Student: What surface does this minibinder cover? The target is an SRPBCC family protein from a Chloroflexota bacterium.

Target sequence: MHIVHVATVTDTFRSAPDRIYRVLKGVAEGHGGELEWAEVIDRTGDRLLCDFWTEIQLARGHSFRFRTRETVELDPPFQLHYRHRSGPSRGLAETISIGAASSGLARVTYRAFYASPRRPFSLLFAFFAKPVAHLFMRAHYRELRRSVERSR

Starting binder: MVIDIDESDVIYISIEDLERMAKIVKSNNEENIEKVVDLLEKLAKRYKNNKMLKFLLSIIKSTKDPRAKKMLIRFLLFILVSRSDDAEED

The predicted pose of the binder on its target:
Amino acid sequence: MHIVHVATVTDTFRSAPDRIYRVLKGVAEGHGGELEWAEVIDRTGDRLLCDFWTEIQLARGHSFRFRTRETVELDPPFQLHYRHRSGPSRGLAETISIGAASSGLARVTYRAFYASPRRPFSLLFAFFAKPVAHLFMRAHYRELRRSVERSR
Amino acid sequence: MVIDIDESDVIYISIEDLERMAKIVKSNNEENIEKVVDLLEKLAKRYKNNKMLKFLLSIIKSTKDPRAKKMLIRFLLFILVSRSDDAEED
Repeated sequence: MHIVHVATVTDTFRSAPDRIYRVLKGVAEGHGGELEWAEVIDRTGDRLLCDFWTEIQLARGHSFRFRTRETVELDPPFQLHYRHRSGPSRGLAETISIGAASSGLARVTYRAFYASPRRPFSLLFAFFAKPVAHLFMRAHYRELRRSVERSR
Repeated sequence: MVIDIDESDVIYISIEDLERMAKIVKSNNEENIEKVVDLLEKLAKRYKNNKMLKFLLSIIKSTKDPRAKKMLIRFLLFILVSRSDDAEED
């Protein structure tokens, strides 16, 4: 296996870390938002098998929707691990880590890696996917911010 | 408009062609980007029943903003890399 780093995307939120964790856990459990929702296919303790439906707008007037089958490993209180089992991003592994920053703030770090038995495919996937991963995560962080920073 | 991407389609592109397209995309030369579009058009003729490929290419060709065009090309190529990797099961 050749594992290649795809992206790291970090942002800061005016929220307690445990509230952020609960929102992200809720998405994986089928209580999702507008940009991404899940259907839980199977569950064994802290390991979920989910279908995720993701919508991304890449051009004005054109949104793309795709379904990915992923295992989600819940790692409370502050981490989630995703592994893509099917779809256009099969072989992608993602981790979201949540930490305290300064008082009243939390830092959320997304890390993505791609694995293939063939090194050139791992390198090419990472090169093409990196800007797409940043676009995905900026949109997801906007939605997360609305969920955890909303006063009403 | 929301466009569904078919997960079941297998498309093979040689590693040499994928590497050539990656070098062109890295170069930031807008004339060279059209060479990538030409290669993708040949692929679409070869896989003429693949509606996702045909439709993504039509959007790429109609996109005037070079930054948006490059992002769409990268999106298509990331999908094609994974599907070509899956086609090499051995």

Tutor: It covers an exposed strand edge around target S63 to R65, a loop from G87 to R90, and a greasy helical stretch from P120 to F136, with R118 nearby. All structures and binding outcomes here are computed, not measured.

Student: What do I3N and I5Y do, in the binder's first strand and the following loop?

Tutor: Together they are predicted to stabilize the complex greatly. N3 gives up isoleucine's contact with target F64 but keeps the backbone hydrogen bonds to S63 and R65. Y5 still touches target F64 and F66, and also reaches G87 and P88. The ring plausibly bridges strand and loop, though neither substitution is tested alone. This variant becomes the parent, the design that further substitutions build on.

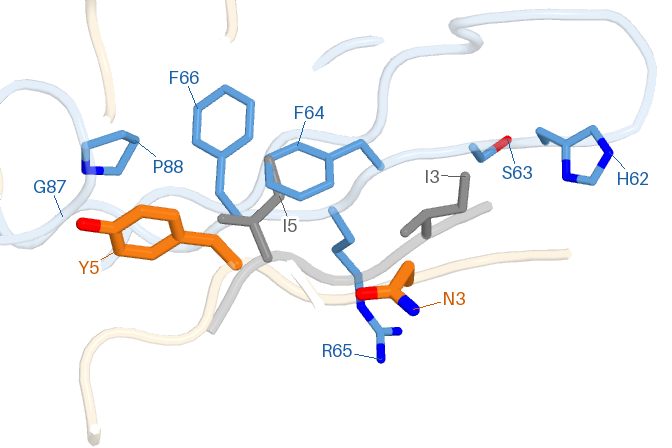
I3N and I5Y beside target F64, R65, F66 and P88, with old side chains gray, new ones orange and target residues blue. In every panel, a dashed line is a polar contact in that particular model; some don't hold up in repeat predictions, and the text doesn't count them.

Student: And V25M, in the binder's first helix?

Tutor: Predicted binding is improved, and M25 is carried forward. Both valine and methionine touch target F127. The longer, flexible chain may fit that ring better, but the contacts don't settle why.

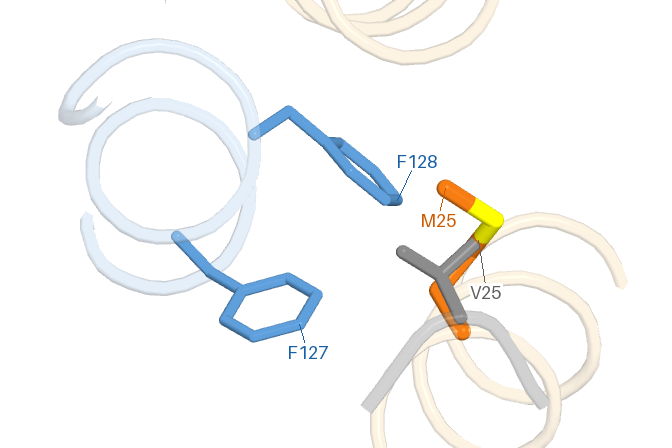
V25M near target F127 and F128.

Student: What about V2E, E19Y and V81L together?

Tutor: That variant is much less likely to bind, by the model, which finds no reliable placement for it. In the parent, V2 touches target R65, E19 touches L124, and V81 nestles among F121, L124, F125 and F128. Leucine might crowd that cluster, but the blame can't be assigned.

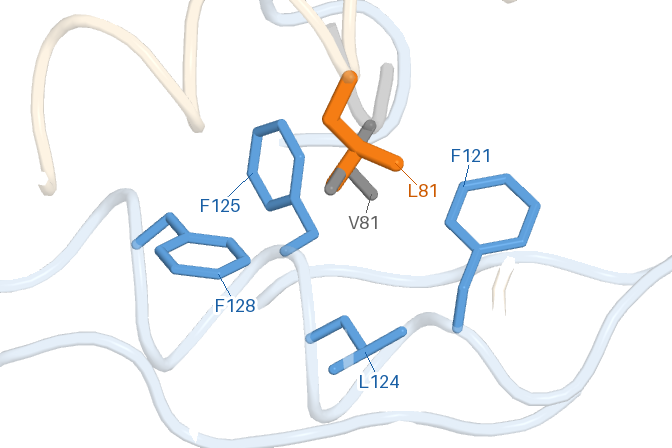
V81L among target F121, L124, F125 and F128.

Student: Does E88R, ending the binder's fourth helix, matter?

Tutor: Predicted binding is unchanged. Glutamate forms a salt bridge with target R118, whereas arginine lies against it despite their like charges. That bridge seems dispensable, and the parent stays.

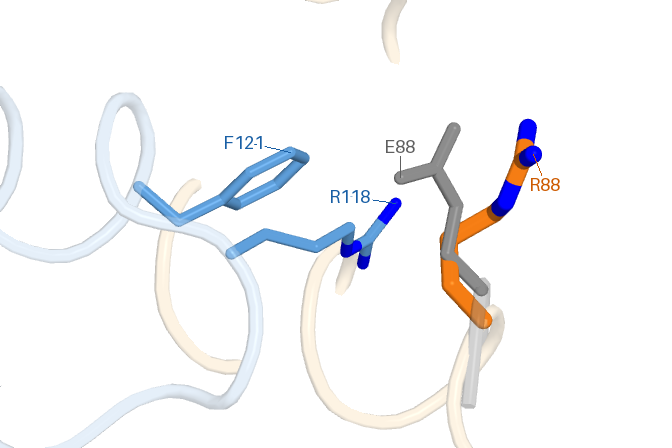
E88R beside target R118 and F121.

Student: M1Q, at the start of the binder's strand?

Tutor: It is expected to leave affinity about the same, so M1 remains. Both residues touch target H62 and bond to G61 and S63 through the backbone, which needs no particular side chain.

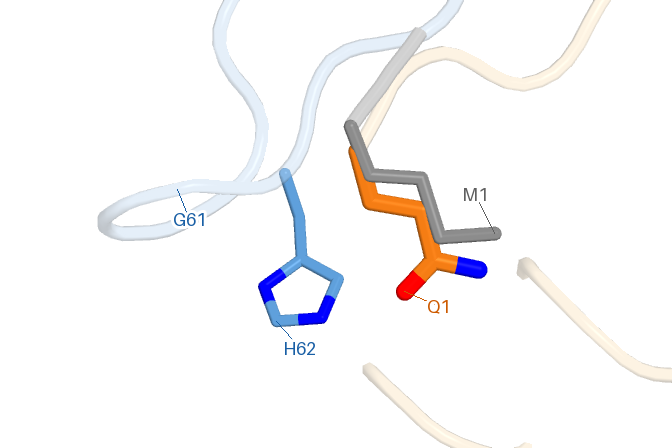
M1Q near target G61 and H62.

Student: How do F75L, S82D and D85L fare, along the fourth helix?

Tutor: They are predicted to destabilize the complex severely. L75 keeps target V132 and F136 but loses I56 and F64. D82 makes no lasting contact, where serine bonds to target R90's backbone. L85 still touches target R118 and F121, but cannot supply aspartate's salt bridge to R118 or its hydrogen bonds to Y114 and S116. Any of these losses could contribute.

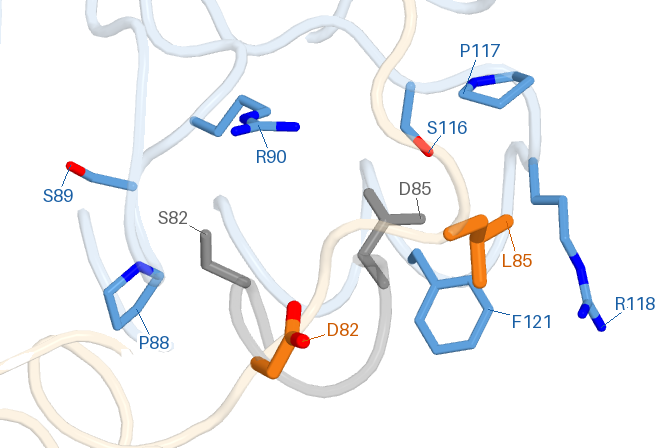
S82D and D85L near target R90, S116, R118 and F121.

Student: What happens with E7R in the early loop, L56Q in the third helix and F78Y in the fourth?

Tutor: The model sees no real change in binding, and the parent stands. R7 drops glutamate's hydrogen bond to target G87, while Q56 still touches F64. Y78 keeps the ring's contacts with target F125, F128, A129 and V132, and adds a hydrogen bond to S89. Part of the strand pairing disappears, so gains and losses may cancel.

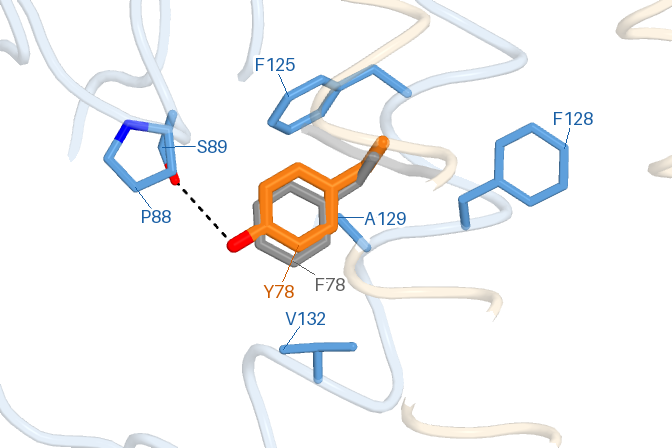
F78Y among target S89, F125, F128, A129 and V132.

Student: And D4E, in the binder's strand?

Tutor: Predicted binding holds steady. Aspartate only grazes target R65 here, and the longer glutamate makes a salt bridge with it. Binder E89 meanwhile loses its bridge to target R90. D4 stays.

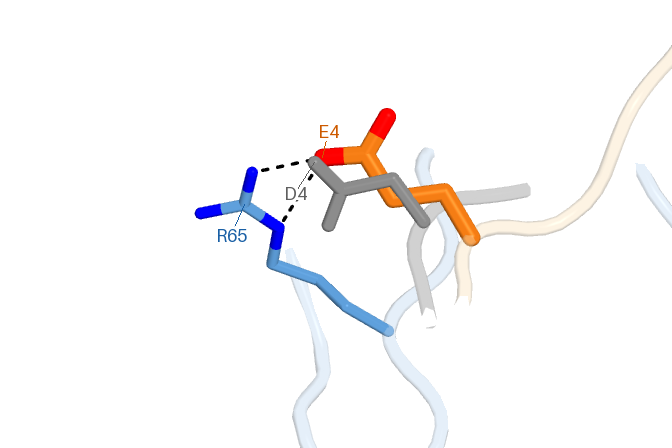
D4E beside target R65.

Student: What of L18F and A22N in the first helix, with D86E in the fourth?

Tutor: They are expected to reduce affinity sharply, and no convincing complex emerges. The parent's L18 rests against target L124, A22 against F127 and F128, and D86 pairs with R90. Extra bulk or polarity against the greasy helix could be the trouble, although the effects are inseparable.

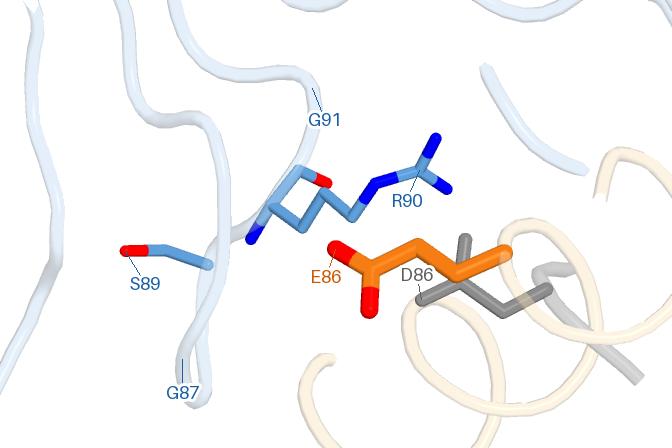
D86E, laid onto the parent's pose, near target S89 and R90.

Student: How about M71N, R74F and E88L, all in the fourth helix?

Tutor: This variant is more likely to bind, by the model, and becomes the parent. F74 loses arginine's hydrogen bond to target F127 but sets a ring against F127, F128 and P131, a reasonable match for that nonpolar patch. N71 keeps target L135 while losing P131 and V132. L88 touches target R118 and F121 without the salt bridge. Binder M25 also loses target F127. The credit belongs to the set.

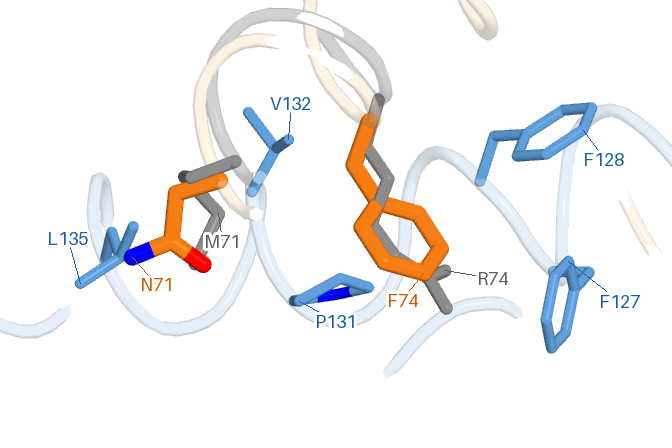
M71N and R74F near target F127, F128, P131 and L135.

Student: What do E19D and F75Y do to that parent?

Tutor: Predicted binding is greatly reduced. The shorter D19 scarcely reaches target L124. Y75 keeps target I56 and V132, but trades F64 for F66 and F136. A hydroxyl may be awkward in this oily pocket, though D19 could share the blame.

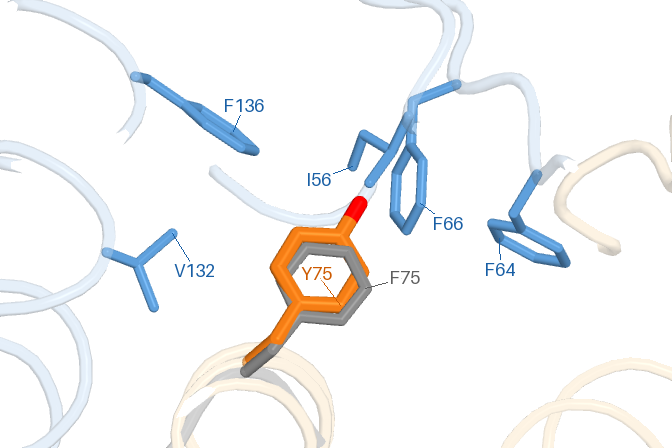
F75Y among target I56, F64, F66, V132 and F136.

Student: And D4E with A68Q and S82N, both in the fourth helix?

Tutor: Expected affinity is essentially level, so none is kept. E4 preserves the salt bridge this parent has with target R65. Q68 bonds to target L58's backbone, where alanine has no stable contact. N82 exchanges serine's hydrogen bond to target P88 for bonds to R90 and Y114. More hydrogen bonds need not help, perhaps because they replace bonds to water.

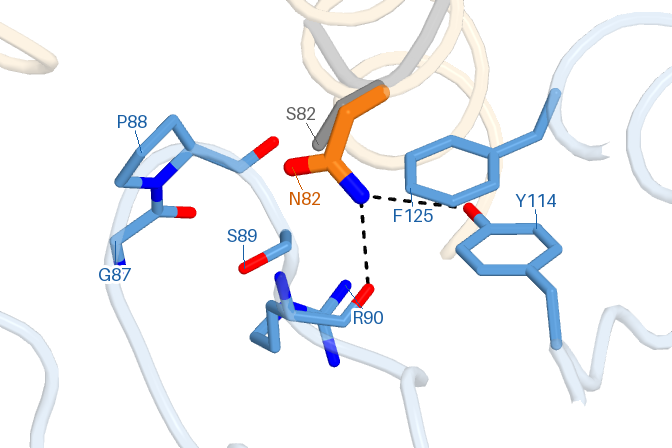
S82N near target P88, R90, Y114 and F125.

Student: What about F78H and S82E, with E89D in the binder's tail?

Tutor: The model makes this variant far less likely to bind and cannot place it with confidence. The parent's F78 sits among target P88, F125, F128, A129 and V132, S82 bonds to P88, and E89 pairs with R90. Polar histidine and charged glutamate may suit that sheltered area poorly, but neither is isolated.

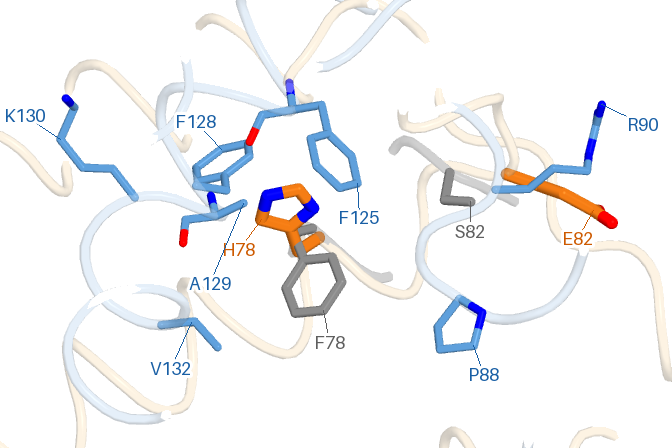
F78H and S82E, laid onto the parent's pose, near target P88, R90, F125 and F128.

Student: D4E, S82Q and L88F?

Tutor: They leave predicted binding about where it is, and the parent remains. E4 retains the bridge to target R65. Q82 loses serine's hydrogen bond but lies against target P88, S89, R90 and F125. F88 touches target R118 and F121, just as leucine does.

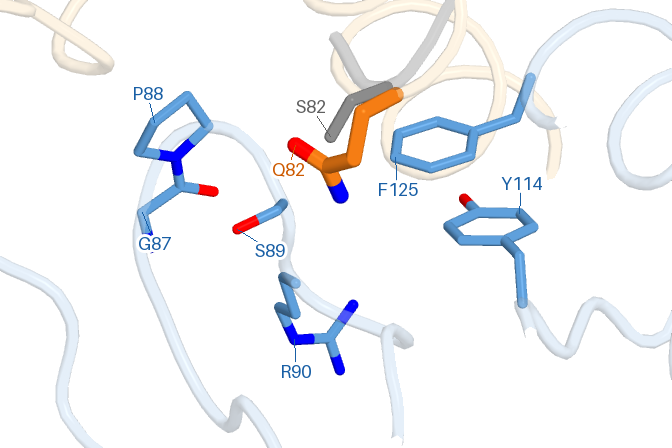
S82Q near target P88, S89, R90 and F125.

Student: Does F55Y, in the third helix, change things?

Tutor: The complex is predicted to be about as stable, so F55 stays. Tyrosine keeps target F64, swaps H62 for L58 and bonds to S63's backbone. The binder's strand loses its bonds to target G61 and S63, possibly offsetting that.

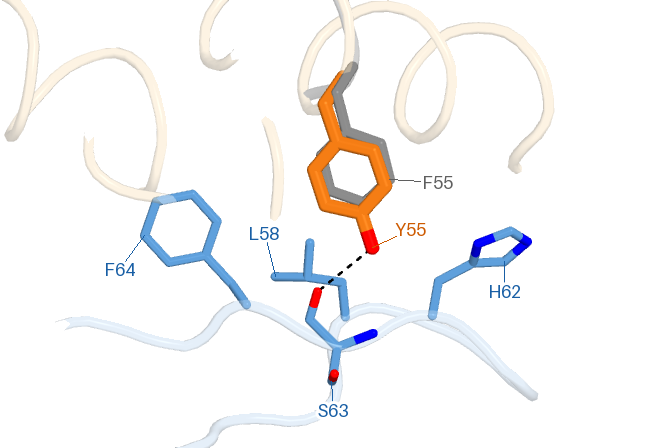
F55Y near target L58, H62, S63 and F64.

Student: And S82N alone?

Tutor: Again, predicted binding is unchanged. Asparagine replaces the bond to target P88 with bonds to R90 and Y114, and touches S89 and F125. It appears tolerated without advantage, and S82 is retained.

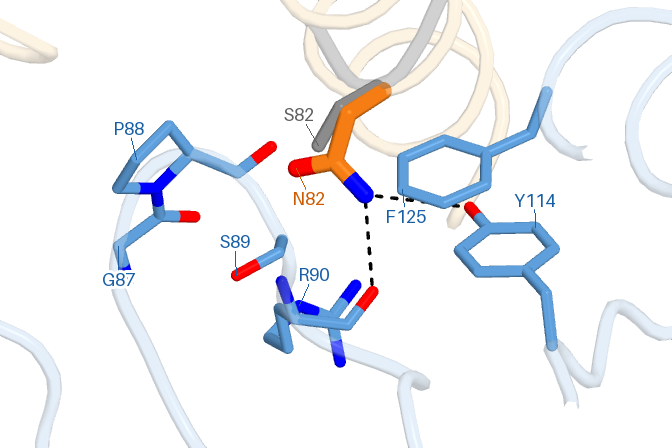
S82N beside target P88, S89, R90 and Y114.

Student: How do L18Y and L88A fare?

Tutor: A large drop in affinity is expected, with no dependable binding arrangement. The parent's L18 touches target L124, and L88 touches R118 and F121. Both variants with a ring at binder position 18 fare badly, suggesting limited room, but each carries other substitutions. Here alanine also removes most of a contacting side chain.

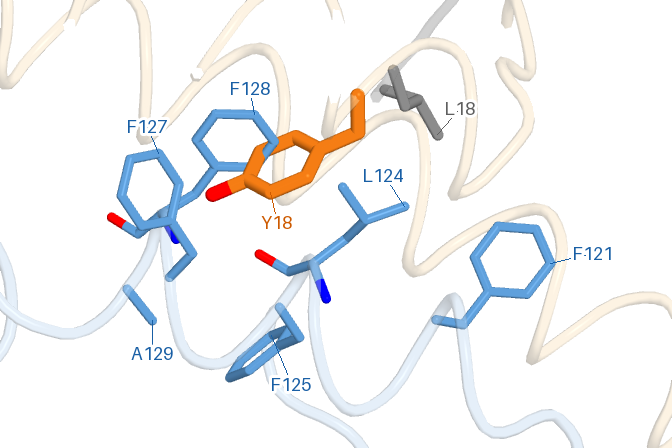
L18Y, laid onto the parent's pose, near target F121, L124 and F128.

Student: What about E19T?

Tutor: It makes no appreciable difference to predicted binding and isn't kept. Threonine only brushes target L124, so glutamate's fuller contact seems unnecessary. That points, tentatively, toward F75Y in the earlier E19D pair, although aspartate is not threonine.

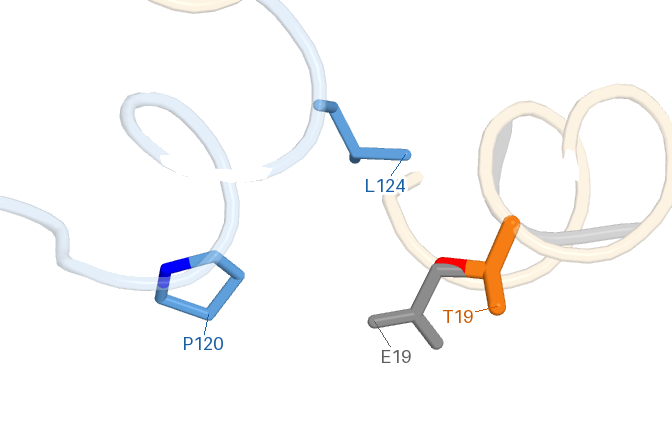
E19T near target P120 and L124.

Student: Which design is best overall?

Tutor: The one carrying I3N, I5Y, V25M, M71N, R74F and E88L. Its modelled interface is confident, and its predicted binding is much better than the starting design's.

Final binder: MVNDYDESDVIYISIEDLERMAKIMKSNNEENIEKVVDLLEKLAKRYKNNKMLKFLLSIIKSTKDPRAKKNLIFFLLFILVSRSDDALED

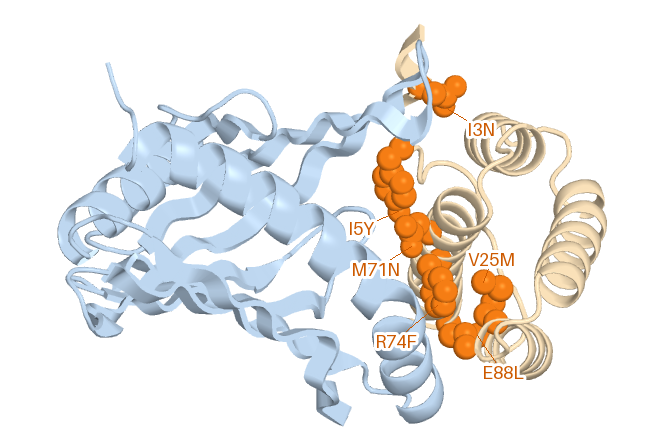
The final complex, with the target pale blue, the binder pale orange and side chains that differ from the start as orange spheres.

Student: So what does this target want from a binder?

Tutor: The predictions favor a strand paired with the target's S63 to R65 edge, followed by Y5 spanning target F64, F66 and P88. They favor a nonpolar face against the target's helical stretch: F74, F75, a ring at binder position 78, and compact L18, A22 and V81. Beside that face, they favor keeping D85 for target Y114, S116 and R118, and a neutral polar residue at binder position 82. Binder positions 1, 4 and 88 tolerate some variety.

On the weaker evidence of combined substitutions, the predictions argue against rings at binder position 18, acids at 82, histidine at 78, more bulk or polarity at 22 and 81, and replacing F75 or D85. Extra hydrogen bonds or salt bridges alone bring no clear predicted gain.